The site on tubulin-specific chaperone A from Pezizales posed a problem of mixed chemistry: its largely helical surface set arginines and glutamates among nonpolar side chains. A binder had to find partners for those charges while covering the greasy patches between them.

Target sequence: MPPPSALDIRTSSVVRLIKEESSYHKELASAKKSLEKMLAGEEPDEYELRQQRKVVEETKAMIPEVRTRLQTALEALKFQLELQKSPESEPAQCKEKAQKAIDDAQKLLGEALE

Starting binder sequence: QFSFLRRYISKIQDEIDILRVELYEAYAERARGGGDDDDEDERIDAQIAFLEAMIAALERLLQ

The 63-residue minibinder met the target through its first helix. All structures and binding outcomes here were computed, not measured. Each variant was made from the baseline, the best design up to that point. Mutated residues always belong to the binder, and their contact partners to the target.

## Variant 1: positions 3, 10 and 17

The mutations were Ser3 to Leu, Ser10 to Lys and Asp17 to Tyr. Ser3 had grazed the target's Tyr24, Ser10 had hydrogen-bonded to Arg16, Glu20 and Arg69, and Asp17 had contacted Ile9, Ser13 and Arg16. When these were introduced, predicted binding declined sharply. No reliable pose emerged, and no single mutation could be blamed.

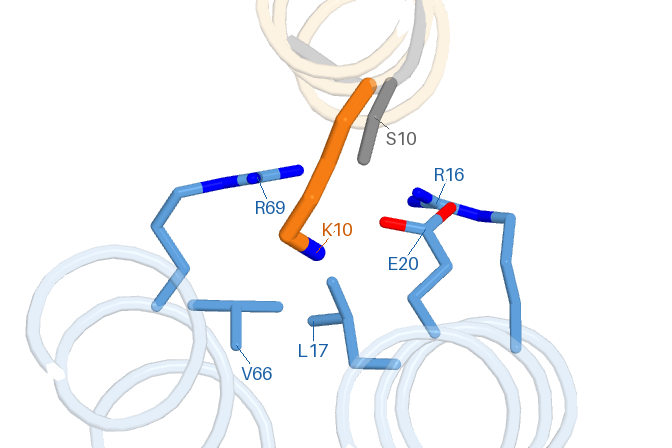
Ser10 to Lys, overlaid on the baseline pose near Arg16, Glu20 and Arg69, with the old side chain gray, the new one orange and target residues blue. The close-ups each come from a single predicted structure, whose polar contacts are dashed; the text counts only contacts that most of the models share.

## Variant 2: position 10

Ser10 to Tyr alone replaced the small partner of Arg16, Glu20 and Arg69. With it, the modelled hold on the target loosened greatly. The complex could not be placed with confidence, probably because a ring did not fit this tight polar cluster.

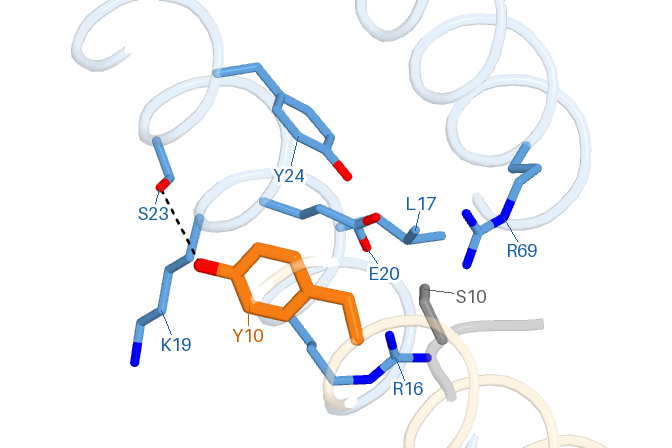
Ser10 to Tyr, near the target's Arg16, Glu20 and Arg69.

## Variant 3: position 11

Lys11 to Tyr replaced a salt bridge partner of Glu65. Calculation suggested essentially unchanged binding. Tyrosine hydrogen-bonded to Glu65 and lay against it and Arg69, apparently compensating for the lost charge pair.

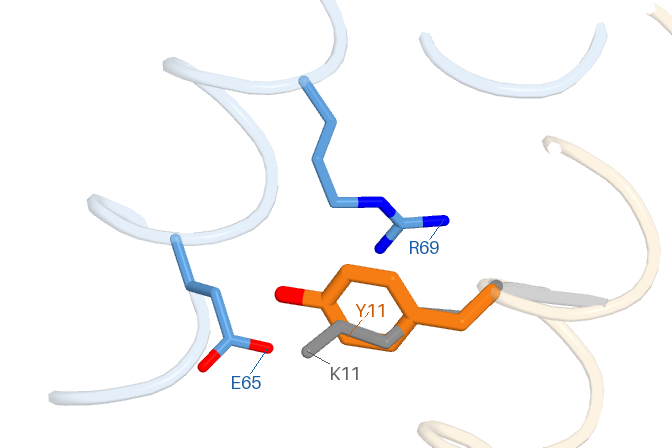
Lys11 to Tyr, with the target's Glu65 and Arg69.

## Variant 4: positions 6, 10 and 24

This variant combined Arg6 to Tyr, Ser10 to Pro and Tyr24 to Arg. Arg6 had paired with Glu27 and rested on the target's Tyr24, Ser10 had occupied the polar cluster, and the binder's Tyr24 had covered Ser5 and Ala6. Expected binding went down steeply. No dependable pose was found; helix-disrupting proline was one plausible cause.

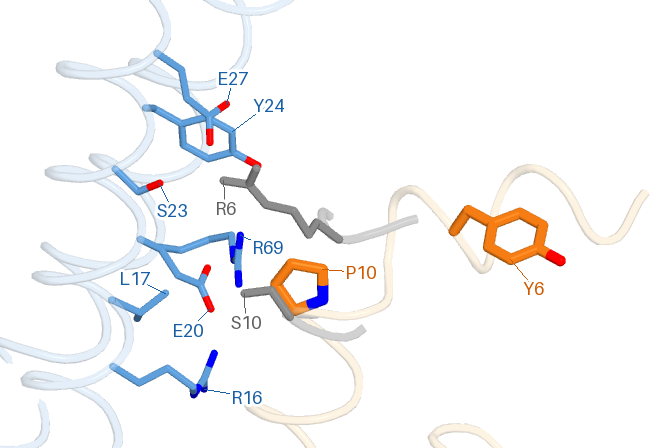
Ser10 to Pro and Arg6 to Tyr, overlaid on the baseline pose near the target's Arg16, Glu20, Tyr24 and Glu27.

## Variant 5: positions 6, 11 and 14

Arg6 to Gly, Lys11 to Tyr and Asp14 to Ile replaced residues that had formed salt bridges to Glu27, to Glu65, and to Arg16 and Arg69, respectively. Predicted binding deteriorated severely against the baseline. The pose was unresolved. Since Tyr11 had been tolerated alone, suspicion fell on the other mutations.

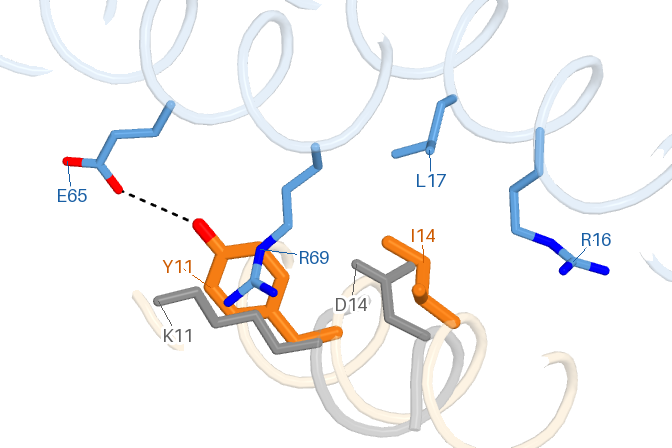
Lys11 to Tyr and Asp14 to Ile, near the target's Arg16, Glu65 and Arg69.

## Variant 6: position 18

Ile18 to Glu changed a residue with no stable target contact. When it was introduced, predicted binding improved. Glutamate formed a salt bridge with Arg10, presumably supplying a polar partner that isoleucine could not. This variant became the baseline.

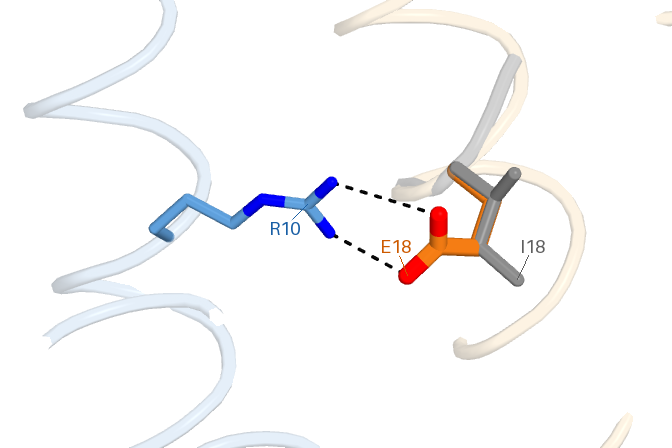
Ile18 to Glu, with the target's Arg10.

## Variant 7: position 4

Phe4 to Met altered another residue lacking a lasting contact. The modelled hold was about the same. Methionine also stayed clear of the target, which likely explained the indifference, and Phe4 was kept.

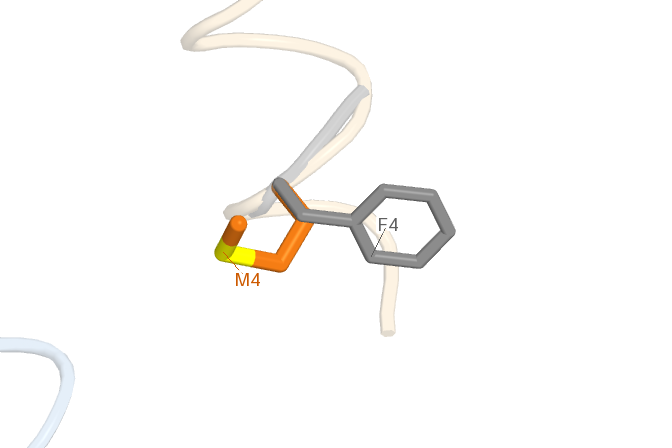
Phe4 to Met, with no target residue close enough to draw.

## Variant 8: position 21

Val21 to Trp enlarged a side chain nestled against Ala6, Ile9 and Arg10. Calculation suggested poorer binding. Tryptophan kept those partners and reached Gln80, but Ser10 lost its side-chain hydrogen bond to Arg16, and Asp17 shifted its packing from Ile9 to Ser13. The bulk seemed to disturb contacts along the helix.

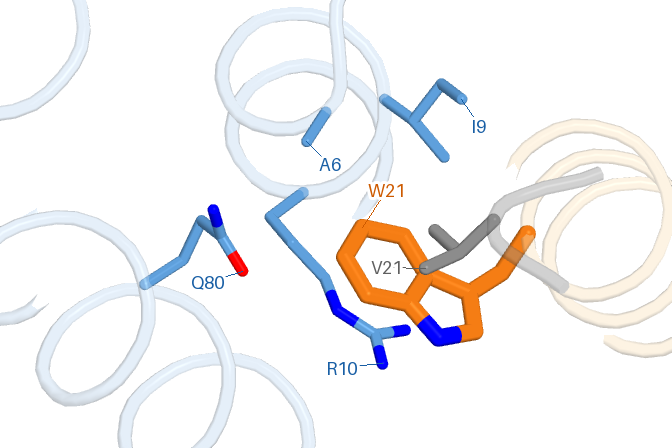
Val21 to Trp, with the target's Ala6, Ile9, Arg10 and Gln80.

## Variant 9: positions 10, 18 and 24

The mutations were Ser10 to Pro, Glu18 to Asp and Tyr24 to His, at residues that had engaged the polar cluster, Arg10, and Ser5 and Ala6, respectively. Expected binding fell a long way. Asp18 and His24 preserved their predecessors' contacts, whereas Pro10 kept only a backbone hydrogen bond to Arg69, and the Lys11 salt bridge to Glu65 broke. Proline was the likeliest cause, though it was not tested alone.

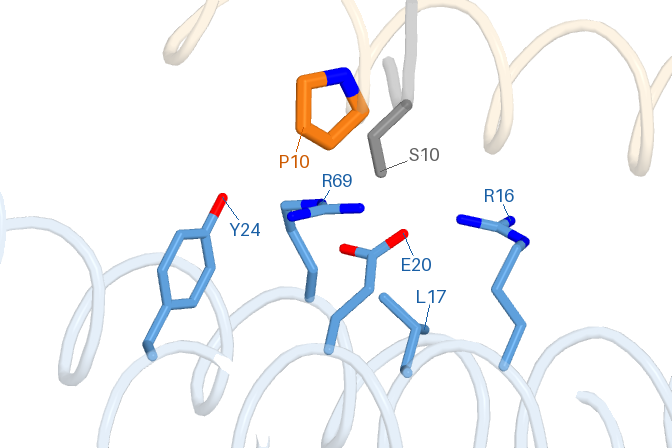
Ser10 to Pro, near the target's Arg16, Glu20 and Arg69.

## Variant 10: positions 7, 17 and 24

Arg7 to Met, Asp17 to Leu and Tyr24 to Glu came together. Arg7 had lain on Met62 and paired with Glu65, Asp17 had paired with Arg16, and Tyr24 had covered Ser5 and Ala6. Predicted binding deteriorated greatly. Met7 and Leu17 still packed against the target but could not form salt bridges, and Glu24 only brushed it. Nonpolar contact apparently did not make up for these losses.

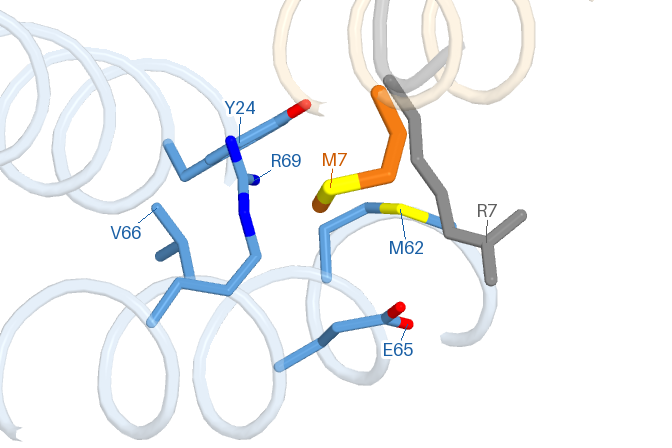
Arg7 to Met, with the target's Tyr24, Met62 and Glu65.

## Variant 11: position 21

Val21 to Gln put a polar side chain where valine had met Ala6, Ile9 and Arg10. When it was introduced, predicted binding declined sharply. Both Gln21 and Asp17 lost touch with Ile9, suggesting that this patch preferred a compact hydrocarbon.

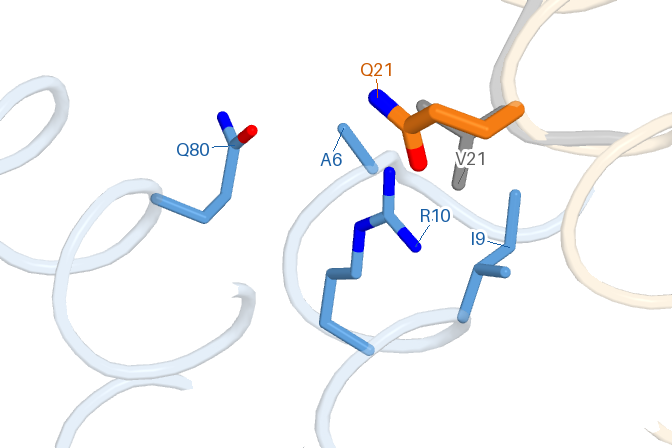
Val21 to Gln, with the target's Ala6, Ile9 and Arg10.

## Variant 12: position 18

Glu18 to Gln neutralized the salt bridge partner of Arg10. The modelled hold was roughly unchanged. Glutamine hydrogen-bonded to Arg10, so a polar partner seemed sufficient even without charge. Glu18 stayed in the baseline.

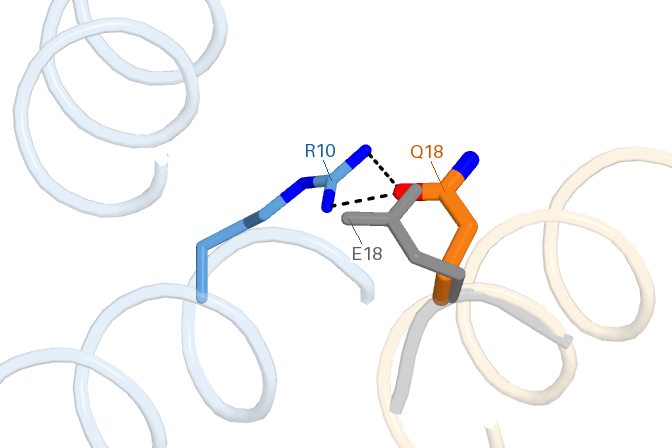
Glu18 to Gln, with the target's Arg10.

## Variant 13: positions 3, 6 and 21

This variant carried Ser3 to Ala, Arg6 to Phe and Val21 to Ile. Ser3 had no persistent contact, Arg6 had engaged the target's Tyr24 and Glu27, and Val21 had met Ala6, Ile9 and Arg10. Calculation suggested poorer binding. Ala3 scarcely reached the target and Ile21 kept valine's partners. Phe6 rested on the target's Glu20 and Tyr24 but gave up the Glu27 salt bridge, a possible source of the decline.

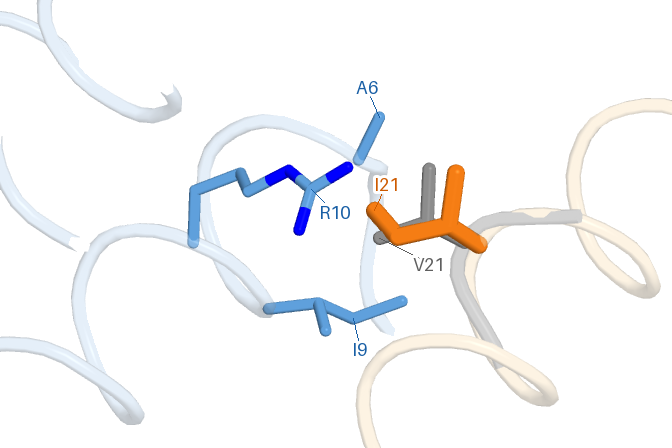
Val21 to Ile, with the target's Ala6, Ile9 and Arg10.

## Variant 14: positions 3, 11 and 27

The mutations were Ser3 to Ile, Lys11 to Leu and Tyr27 to Arg. Only Lys11 had made steady contacts, with Glu65 and Arg69. Expected binding went up. Ile3 settled against Glu58, Thr59 and Met62, Leu11 retained only Arg69, and Arg27 remained off the interface, while Val21 lost contact with Ala6. The new packing at position 3 was a plausible reason, though never isolated. All three mutations entered the baseline.

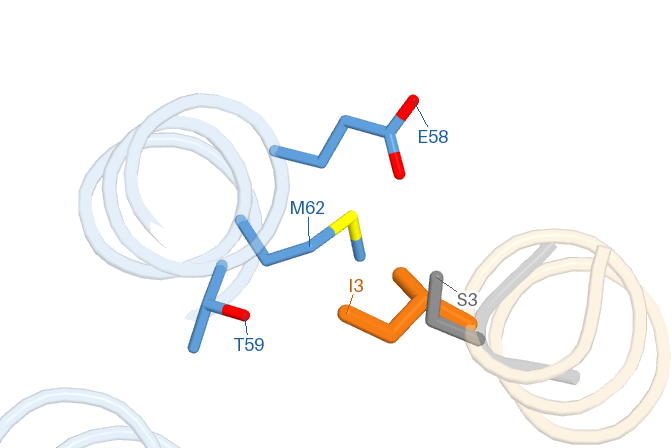
Ser3 to Ile, with the target's Glu58, Thr59 and Met62.

## Variant 15: positions 3, 7 and 11

Ile3 to Pro, Arg7 to Trp and Leu11 to Met changed residues that had touched Glu58, Thr59 and Met62; Met62 and Glu65; and Arg69, respectively. Predicted binding deteriorated against the new baseline. Pro3 reached only Glu58, Trp7 traded the Glu65 salt bridge for a hydrogen bond, and Met11 still met Arg69. Either of the first two changes could have been responsible.

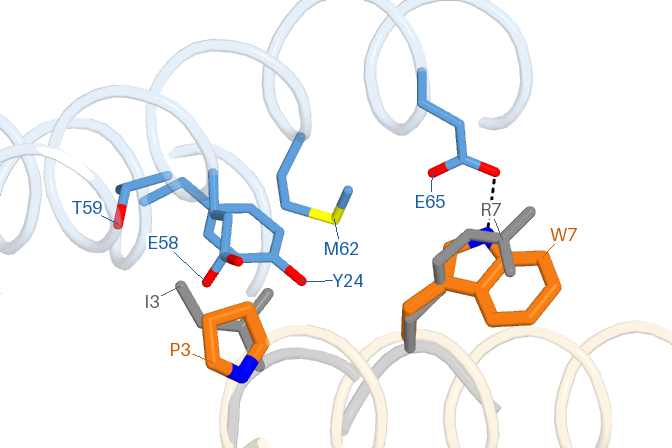
Arg7 to Trp and Ile3 to Pro, with the target's Glu58, Thr59, Met62 and Glu65.

## Variant 16: positions 3, 6 and 17

Ile3 to Phe, Arg6 to Thr and Asp17 to Ser replaced the residue on the Met62 patch and the salt bridge partners of Glu27 and Arg16. When these were introduced, predicted binding declined severely. No trustworthy pose remained, so contacts could not explain the result.

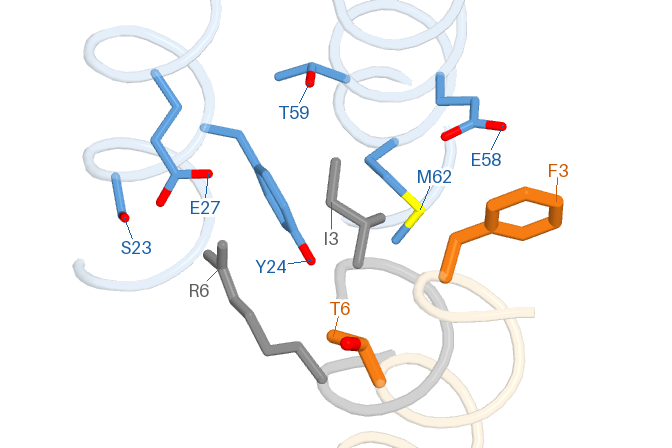
Ile3 to Phe and Arg6 to Thr, overlaid on the baseline pose near the target's Tyr24, Glu27 and Met62.

## Variant 17: positions 3, 7 and 14

This variant combined Ile3 to Tyr, Arg7 to Met and Asp14 to Ser. Ile3 had covered the Met62 patch, Arg7 had paired with Glu65, and Asp14 with Arg16 and Arg69. The modelled hold loosened. Tyr3 missed Thr59, Met7 offered only packing, and Ser14 merely hydrogen-bonded to Arg16. Val21 regained Ala6, but the lost charge pairs probably mattered more.

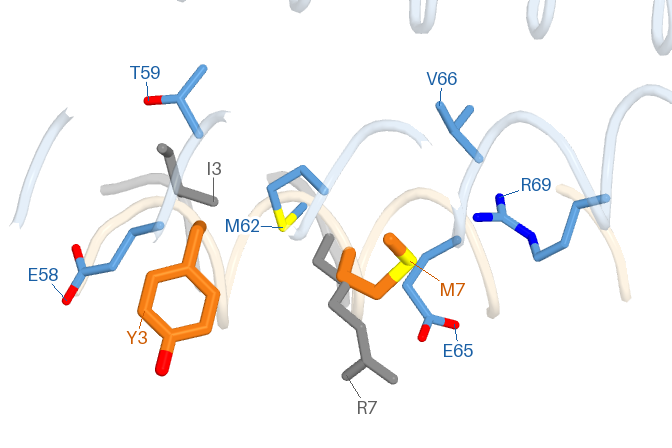
Ile3 to Tyr and Arg7 to Met, with the target's Glu58, Met62 and Glu65.

## What the target asked of a binder

The best design was variant 14, carrying Ser3 to Ile, Lys11 to Leu, Ile18 to Glu and Tyr27 to Arg. It was predicted to bind far better than the start, with a confidently modelled interface.

Final binder sequence: QFIFLRRYISLIQDEIDELRVELYEARAERARGGGDDDDEDERIDAQIAFLEAMIAALERLLQ

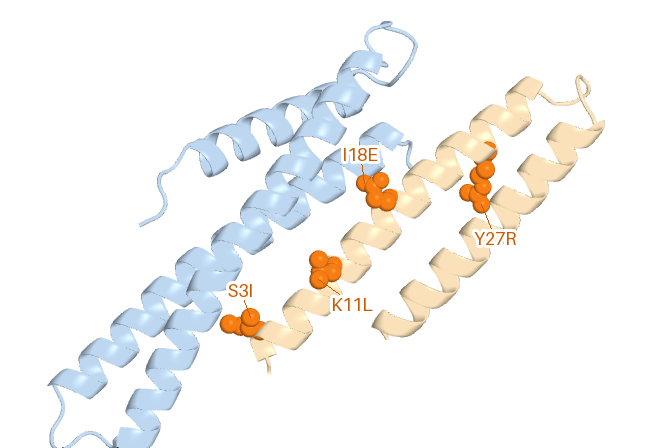
The final complex, with the target pale blue, the binder pale orange and side chains differing from the start as orange spheres.

The predictions favored a polar center flanked by compact nonpolar side chains. Single mutations supported a small serine at binder position 10 among the target's Arg16, Glu20 and Arg69, valine at 21 against Ile9, and glutamate or glutamine at 18 facing Arg10.

Combined mutations gave less certain support to isoleucine at 3 beside Met62, tyrosine at 24 over Ser5 and Ala6, arginines at 6 and 7 for Glu27 and Glu65, and aspartates at 14 and 17 for the target's central arginines. Position 11 did not appear to need its charge. The predictions argued against bulk or proline at 10, a large or polar side chain at 21, and giving up the salt bridges at 6, 7, 14 and 17.